# Side-chain changes in a minibinder for a trigger factor domain protein

Our target is a trigger factor C-terminal domain-containing protein from Bacillota.

Target sequence: MKLKNKQILEAQQALGKLLNINLPVKQAYHIKKTLESIKKQIMFIDEQRKDLIKKYGVEKEDGNFEIPADEKEKREKFFTEYESLLGIEEEIDVRKLTLDDLERVELTANEIETIEFMIEVSE

Starting binder: MDILLSILAFTKEDLKNEESFAKAIKKTLKKYEKSGLSERELRLFILLFFQAVFAAHGGGDLSKAVNSPAYQVVLDFKNRH

Backbone model:
């Protein structure tokens, strides 16, 4: 399944919530396998974010980089490239769940939207 | 991976514990809020800081990350905007 990097980042809250709930082994395994597939891409996105901060940021005395809040031109260039990064699609091995699998889980509509890509609708 | 996180905007002291990280996140968000953010910048900025919170938890402990004080600071910021 092709997912945008933005979708992967936005799903983390709902996926983290699912990990805190006792689910049957089959459903827990599906969530674990999907998270394993997403984790590699999350790490890649994080490496790219750090590179962008380094590219447009100013080195501080402690060796860390920061984009100064008042540097609007550098900030705009950073966000332009970051937005481009978020728009990249990657092939992710998604293990889907049914609505029945989630019957015992309480998620908000917004949380469901962020993980809709892994919900199989059997209607 | 922890070393890479410390290179980018947050000091070792900021990352010392959950409370110091949450304070650092809040301070940085206030700086950018004062500087003025476009609607586009605001949406991207929120994602950026959620990504930073998840990265600080080793990229693999989503359960701990979503329950962290730093996560709540970013979520509160999002809900104000």
């Amino acid at each position: 399944m092709k997912l945008k990097n933005k979708q992967i980042l936005e799903a983390q809250q709902a996926l983290g919530k699912l990990l805190n709930i006792n689910l049957p082994v089959k459903q827990a395994y599906h969530i674990k396998k999907t998270l394993e597939s997403i984790k590699k891409q999350i790490m890649f996105i994080d490496e790219q974010r750090k590179d962008l901060i380094k590219k447009y940021g100013v080195e501080k005395e402690d060796g860390n980089f920061e984009i100064p809040a008042d540097e609007k031109e550098k900030r705009e260039k950073f966000f332009t490239e970051y937005e481009s990064l978020l728009g990249i699609e990657e092939e992710i091995d998604v293990r889907k769940l049914t609505l029945d699998d989630l019957e015992r889980v309480e998620l908000t509509a917004n949380e469901i939207e962020t993980i809709e890509f892994m919900i199989e609708v059997s209607e | 991976m922890d070393i890479l996180l410390s290179i980018l905007a947050f000091t070792k002291e900021d990352l010392k514990n959950e409370e110091s990280f949450a304070k650092a996140i809040k301070k940085t968000l206030k700086k950018y809020e004062k500087s003025g953010l476009s609607e586009r910048e605001l949406r991207l900025f929120i994602l950026l800081f959620f990504q930073a919170v998840f990265a600080a938890h080793g990229g693999g402990d989503l359960s701990k990350a979503v329950n962290s004080p730093a996560y709540q600071v970013v979520l509160d910021f999002k809900n104000r905007h």

Every structure here is predicted, and every effect comes from comparing computed interfaces, not from measurement.

## L44I+G59Q

The starting binder is our first parent, the design to beat. Its Leu44, on helix 4, rests against the target's Phe79, Tyr82 and Glu83, while its loop residue Gly59 grazes target Lys39. The mutant is predicted to be tolerated, with no real gain, so the parent stays. Ile44 keeps the same neighbors, and Gln59 makes fuller contact with Lys39.

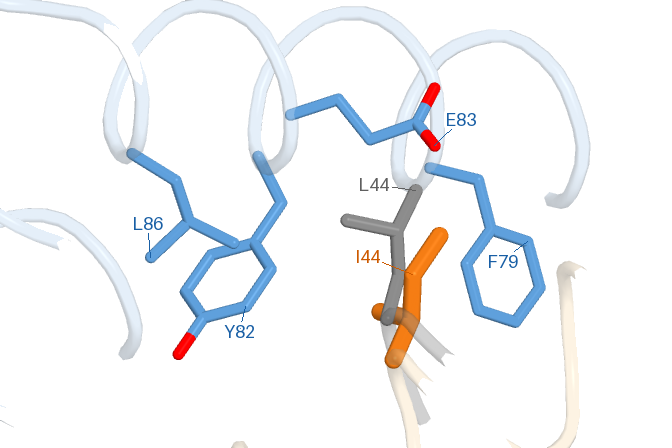
L44I beside target Phe79, Tyr82, Glu83 and Leu86, with the old side chain gray, the new one orange and target residues blue. Each close-up shows one of several predicted models, with close polar atoms joined by dashes; the text counts only contacts that most of the models share.

## I7M+F54M

Ile7, on binder helix 1, has no steady partner, and Phe54, on helix 4, leans on target Gln12. Together the mutations are computed to be neutral. Met7 reaches target Ile53, while Met54 shifts to target Gln13.

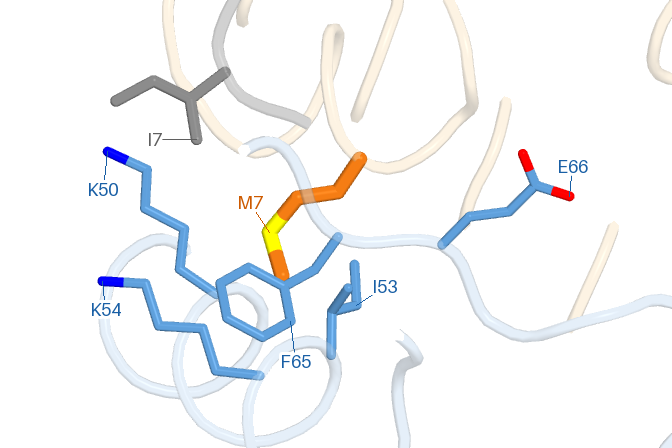
I7M near target Lys50, Ile53 and Lys54, with the old binder overlaid on the new pose.

## E41K

The binder's Glu41 forms a salt bridge with target Arg75 and touches Phe79, but also lies near the negative Glu76. Reversing its charge is predicted to leave binding about the same. Lys41 pairs with Glu76 instead, so we probably just trade one favorable arrangement for another.

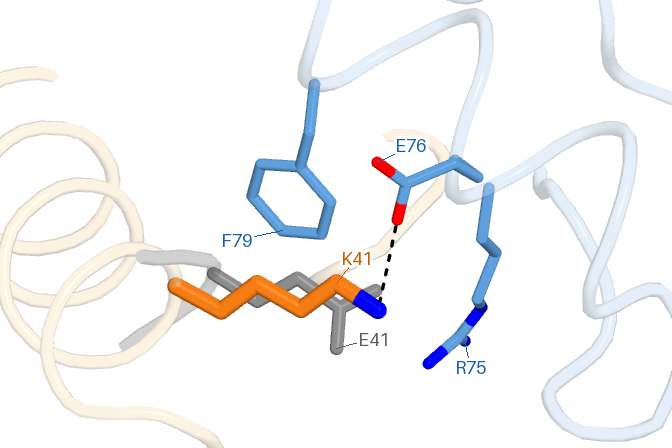
E41K with target Arg75, Glu76 and Phe79.

## Q51R+F54E

Binder Gln51 lies against the target's Leu9 and Arg49, and hydrogen-bonds to its Tyr82 and Ile45 backbone. Binder Phe54 touches target Gln12. This pair of mutations is predicted to impair binding. Arg51 gives up those hydrogen bonds for a salt bridge with target Asp46, and Glu54 hydrogen-bonds to Gln12. The lost bonds, and the new positive charge beside Arg49, may outweigh the gains.

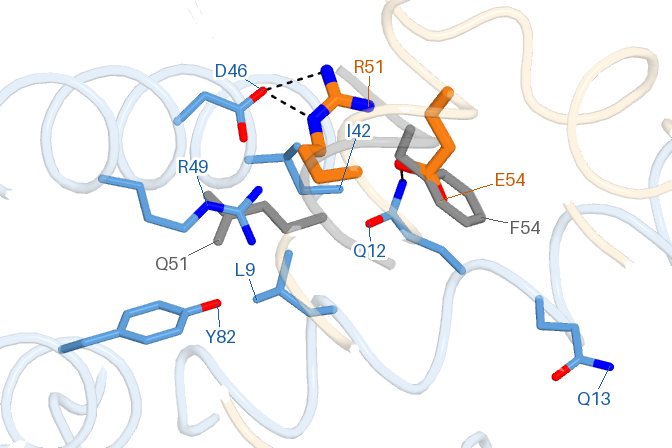
Q51R+F54E among target Leu9, Gln12, Asp46, Arg49 and Tyr82.

## S35M

On binder helix 3, Ser35 touches target Ala69 and hydrogen-bonds to Arg75. Methionine here is predicted to be tolerated. It lies against both residues, and that contact may make up for the missing hydroxyl.

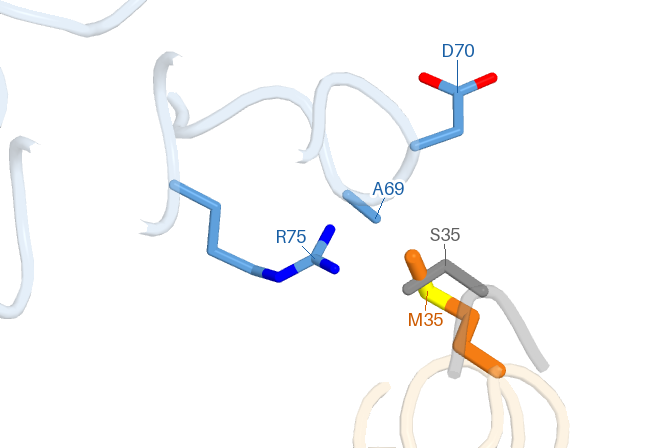
S35M near target Ala69, Asp70 and Arg75.

## K31R+L62M

Binder Lys31 forms a salt bridge with target Glu66, and Leu62, on helix 5, meets target Gln12 and Leu35. Predicted binding hardly moves. Arg31 loses the bridge and only brushes Glu66 and Ala69, while Met62 keeps leucine's partners. In this parent, the bridge seems dispensable.

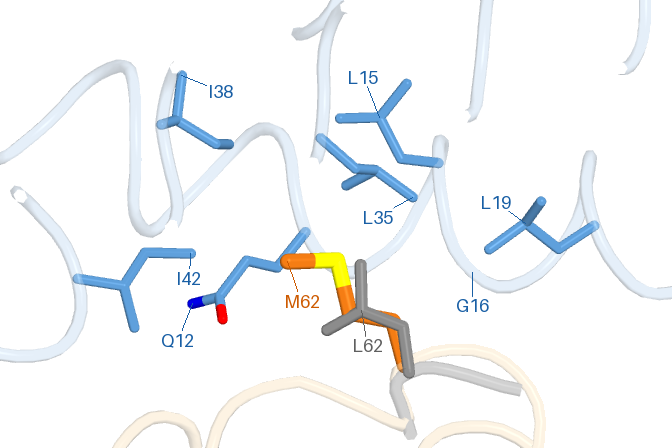
L62M with target Gln12, Leu35 and their neighbors.

## R40H+S63Q

Binder Arg40 pairs with the target's Glu76 and Glu83 and hydrogen-bonds to its Thr80. Binder Ser63 hydrogen-bonds to target Asn20. The combination is computed to be neutral. His40 retains only Glu83, now through a hydrogen bond, while the longer Gln63 bonds to both Asn20 and the backbone of target Leu19. Loss and gain may cancel.

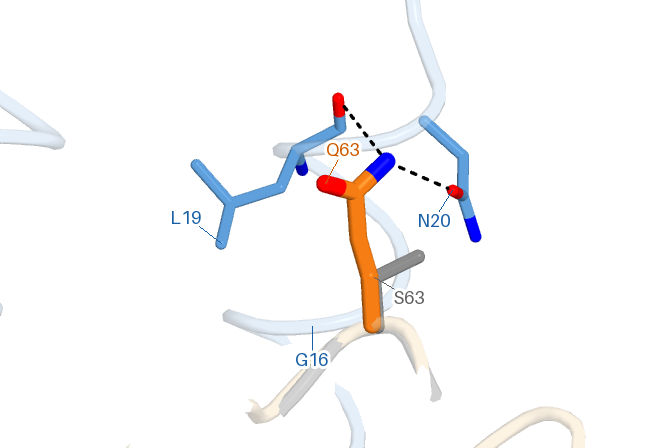
S63Q facing target Gly16, Leu19 and Asn20.

## Y71R

Tyr71, on binder helix 6, lies against target Gln13 and hydrogen-bonds to it. Arginine is predicted neither to boost nor to diminish binding. It does both jobs, suggesting that the ring is not essential.

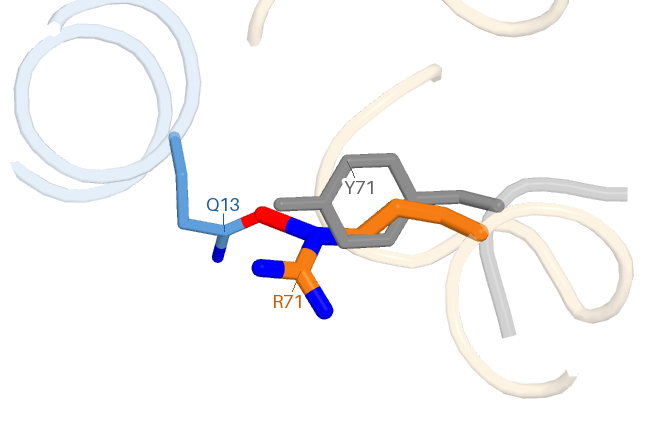
Y71R next to target Gln13.

## F54Y+S63H

We return to binder Phe54, against target Gln12, and binder Ser63, bonded to target Asn20. The mutations are predicted to be tolerated. Tyr54 stays on Gln12 and His63 still hydrogen-bonds to Asn20, which likely explains why so little changes.

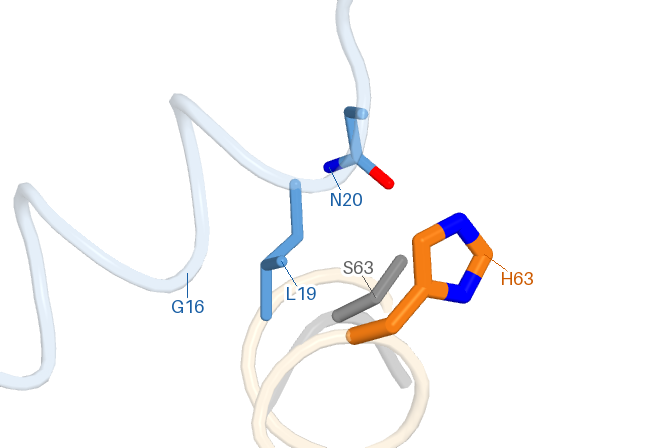
S63H facing target Gly16, Leu19 and Asn20.

## L44Y+F45M

Binder Leu44 and Phe45 share target Phe79, with Leu44 also touching Tyr82 and Glu83. This mutant is computed to be level with the parent. Tyr44 adds target Leu86 and a hydrogen bond to Glu83, and Met45 holds on to Phe79, but the extra contacts bring no evident net benefit.

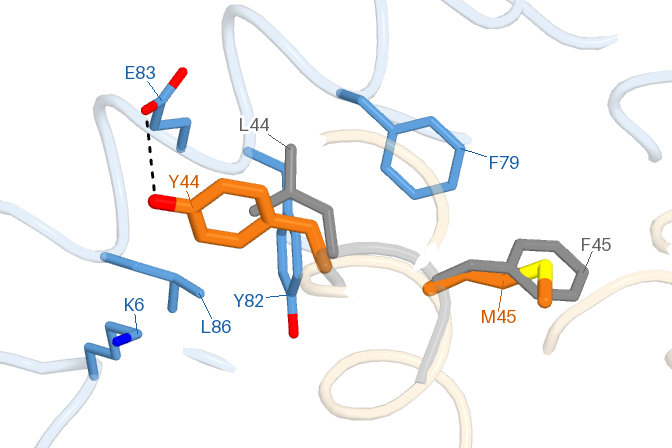
L44Y+F45M against target Phe79, Tyr82, Glu83 and Leu86.

## L62Y

Now we change only binder Leu62, which contacts target Gln12 and Leu35. Tyrosine is predicted to be tolerated. It keeps both partners and reaches target Leu19, so the site appears to have room for a ring. Our parent is still the starting binder.

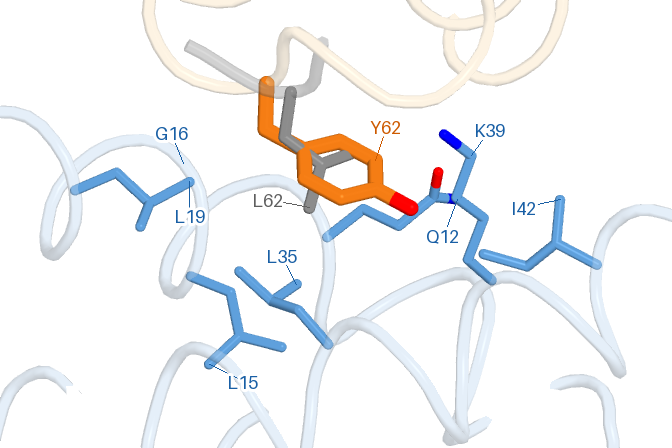
L62Y among target Gln12, Leu19 and Leu35.

## I7A+A9G

Binder Ile7 lacks a steady contact, while Ala9, in the following loop, makes a backbone-to-backbone hydrogen bond with target Phe65. Trimming both is predicted to stabilize the complex greatly, and this mutant becomes the parent.

The binder shifts its pose. Ala7 nestles against target Ile53 and Ile67 and bonds to Ile67 backbone to backbone, whereas Gly9 merely skims target Glu66. Binder Ile3, Leu4 and Ser6 engage target Lys50, Arg49 and Lys60, respectively, although some contacts go, including binder Phe10's bond to target Asn64. A smaller side chain and a more flexible loop may let helix 1 settle in, but we cannot credit either mutation alone.

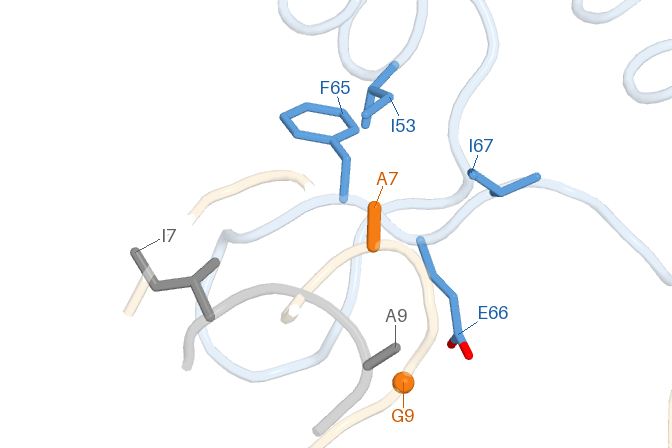
I7A+A9G near target Ile53, Phe65, Glu66 and Ile67, with the old binder overlaid on the new pose.

## L44Y+L62H

In the new parent, Leu44 touches target Phe79, and Leu62 touches target Gln12 and Gly16. Replacing them is computed to be unfavorable. Tyr44 makes the same contacts as in L44Y+F45M, while His62 hydrogen-bonds to Gln12 but leaves Gly16. Since methionine and tyrosine are tolerated at 62 in the starting binder, the more polar histidine is a suspect, though the shifted pose could also suit Tyr44 less well.

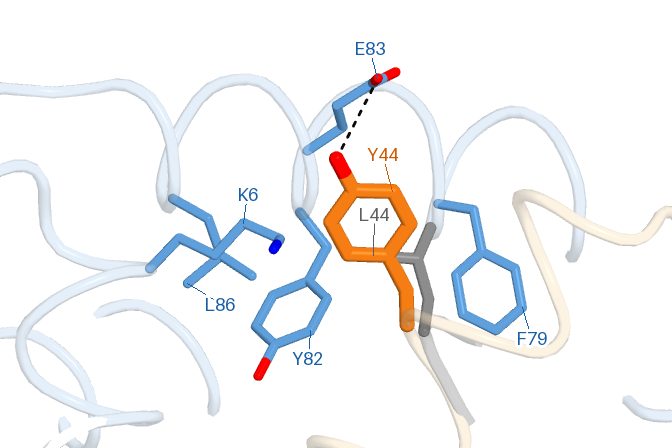
L44Y against target Phe79, Tyr82, Glu83 and Leu86.

## T28Q

Thr28, on binder helix 3, makes no consistent contact with the target. Glutamine is predicted to improve binding, and we carry it forward. Gln28 has no steady partner either, but nearby binder Lys31 gains a salt bridge with target Glu66, and binder Tyr32 and Ser35 gain hydrogen bonds to the target backbone at Ile67 and Ala69. The effect is presumably indirect, through how helix 3 sits.

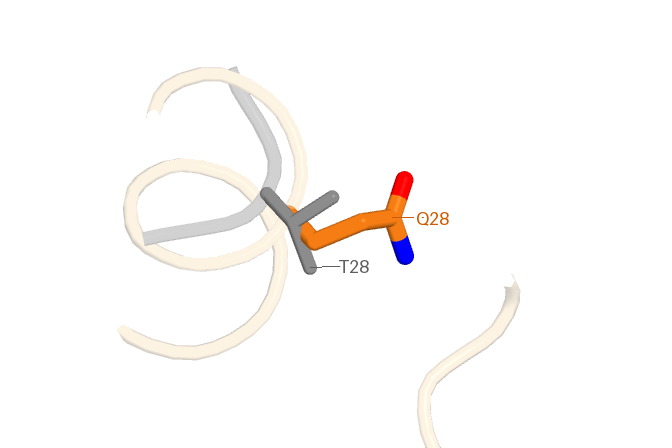
T28Q, with no target residue close enough to draw.

## F45L+F50K

On binder helix 4, Phe45 contacts target Ile67 and Phe79, and Phe50 contacts target Gln13. The double mutation is predicted to be advantageous, making this our parent. Leu45 keeps only Phe79, and Lys50 scarcely reaches Gln13. Elsewhere, binder Arg40 and Tyr71 gain hydrogen bonds to target Thr80 and Gln13, and binder Leu44 regains target Tyr82, while a few other contacts fade. Removing bulky rings may let neighbors adjust, but the mutated residues' own contacts don't explain the gain.

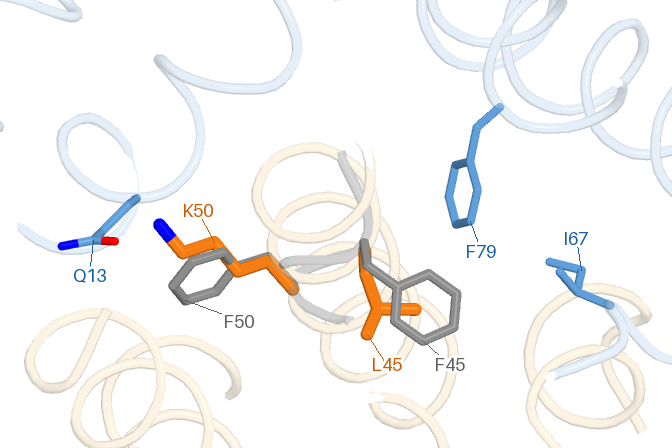
F45L+F50K with target Gln13, Ile67 and Phe79.

## L4F+A7M

Back on binder helix 1, Leu4 touches target Arg49, and Ala7 sits against target Ile53 and Ile67. Enlarging both is predicted to be severely damaging. Phe4 stays on Arg49. Met7 keeps the backbone bond to Ile67 but no longer nestles against it, lying along target Lys50, Ile53 and Lys54. Methionine, tolerated in place of isoleucine, may be too large for the fit alanine allows, though Phe4 could share the blame.

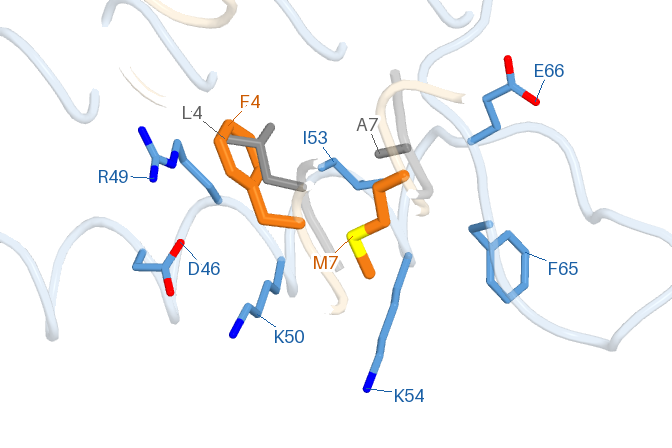
L4F+A7M near target Arg49, Lys50, Ile53 and Lys54.

## E41R+L47F

Binder Glu41 still pairs with target Arg75, and binder Leu47 touches target Leu9 and Leu86. These mutations are predicted to diminish binding. Arg41 turns to the target's Glu76, Glu83 and Thr80, while binder Arg40 loses its bond to Thr80. Phe47 adds target Lys6 and Glu10. Charge reversal alone is an unconvincing reason, given the neutral E41K; perhaps the adjacent arginines compete, or the ring crowds the helix.

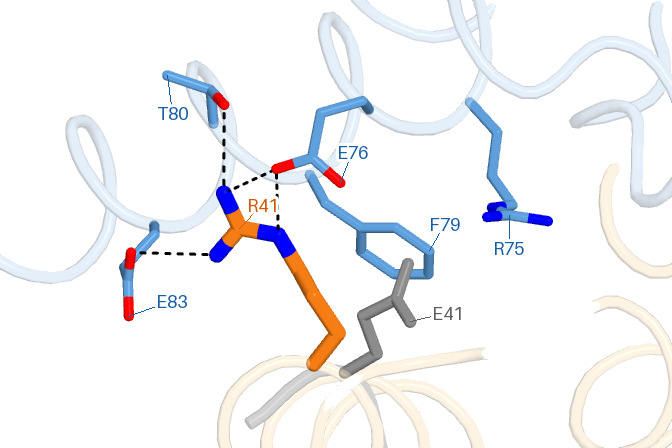
E41R among target Arg75, Glu76, Phe79, Thr80 and Glu83.

## Q51M+F54M

In this parent, Gln51 touches target Leu9 and hydrogen-bonds to target Gln12, which binder Phe54 also contacts. The methionines are predicted to destabilize the complex sharply. Met51 keeps Leu9 but loses the bond, and Met54 moves to target Gln13, so both abandon Gln12. Because I7M+F54M is neutral, suspicion leans toward position 51, although that comparison involves a different parent.

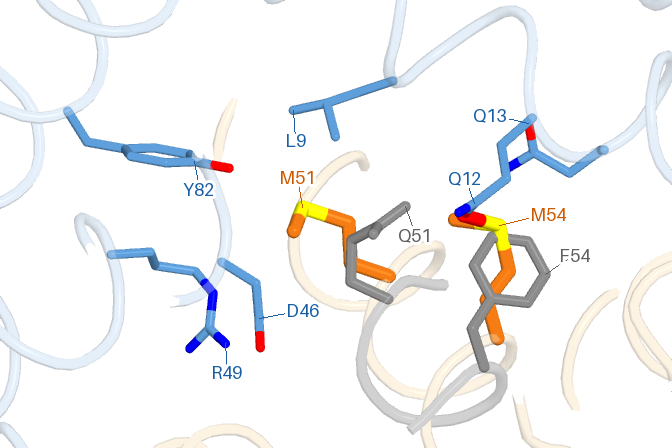
Q51M+F54M near target Leu9, Gln12 and Gln13.

## S35M+F49Y

Binder Ser35 now hydrogen-bonds to both target Arg75 and the Ala69 backbone, while binder Phe49 has no steady target partner. The mutant is computed to be strongly unfavorable. Met35 touches target Glu66 and Ala69 without either bond, Tyr49 finds no partner, and binder Ser6 loses its bonds to target Lys60. S35M is tolerated in the starting binder, so serine may matter more in this pose, or Tyr49 may disturb the binder itself.

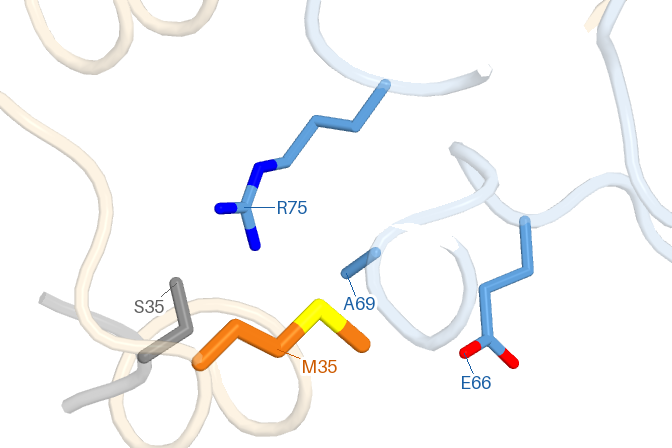
S35M near target Glu66, Ala69 and Arg75.

## I7A+A9G+T28Q+F45L+F50K

These are the mutations we carry into the best design of the series, and together they are predicted to improve binding greatly over the start.

Final binder: MDILLSALGFTKEDLKNEESFAKAIKKQLKKYEKSGLSERELRLLILLFKQAVFAAHGGGDLSKAVNSPAYQVVLDFKNRH

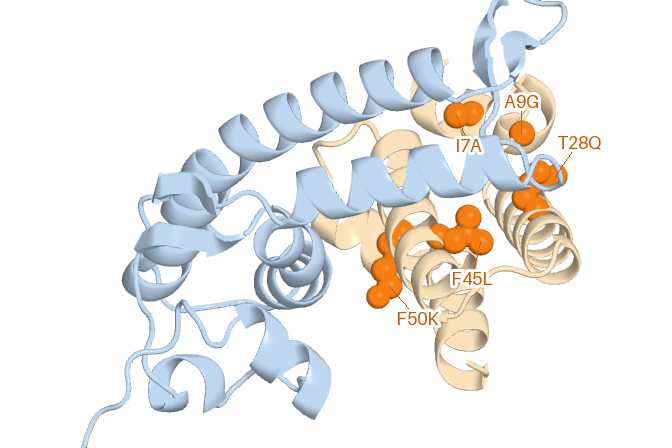
The final complex, with the target pale blue, the binder pale orange and side chains that differ from the start as orange spheres.

So what does this target want? The predictions favor a hydrophobic face on binder helix 4, where leucines 44, 45, 47 and 48 cover the target's Leu9, Phe78, Phe79, Tyr82 and Leu86. Beside it, binder Arg40 and Glu41 pair with target Glu83 and Arg75. Around target Gln12 and Gln13, the favored binder offers a hydrogen-bonding Gln51 and Tyr71, supported by nonpolar Phe54, Leu62 and Val66.

The predictions also favor hydrogen bonds to the backbone of the target loop from Ile67 to Ala69. These come from a small binder Ala7, accompanied by Gly9, and from Tyr32 and Ser35, apparently helped by Gln28.

They disfavor added bulk at binder positions 4 and 7, arginine or methionine at 51, and the combinations L44Y+L62H, E41R+L47F and S35M+F49Y. All these warnings come from paired mutations, so they apply most firmly to the pairs.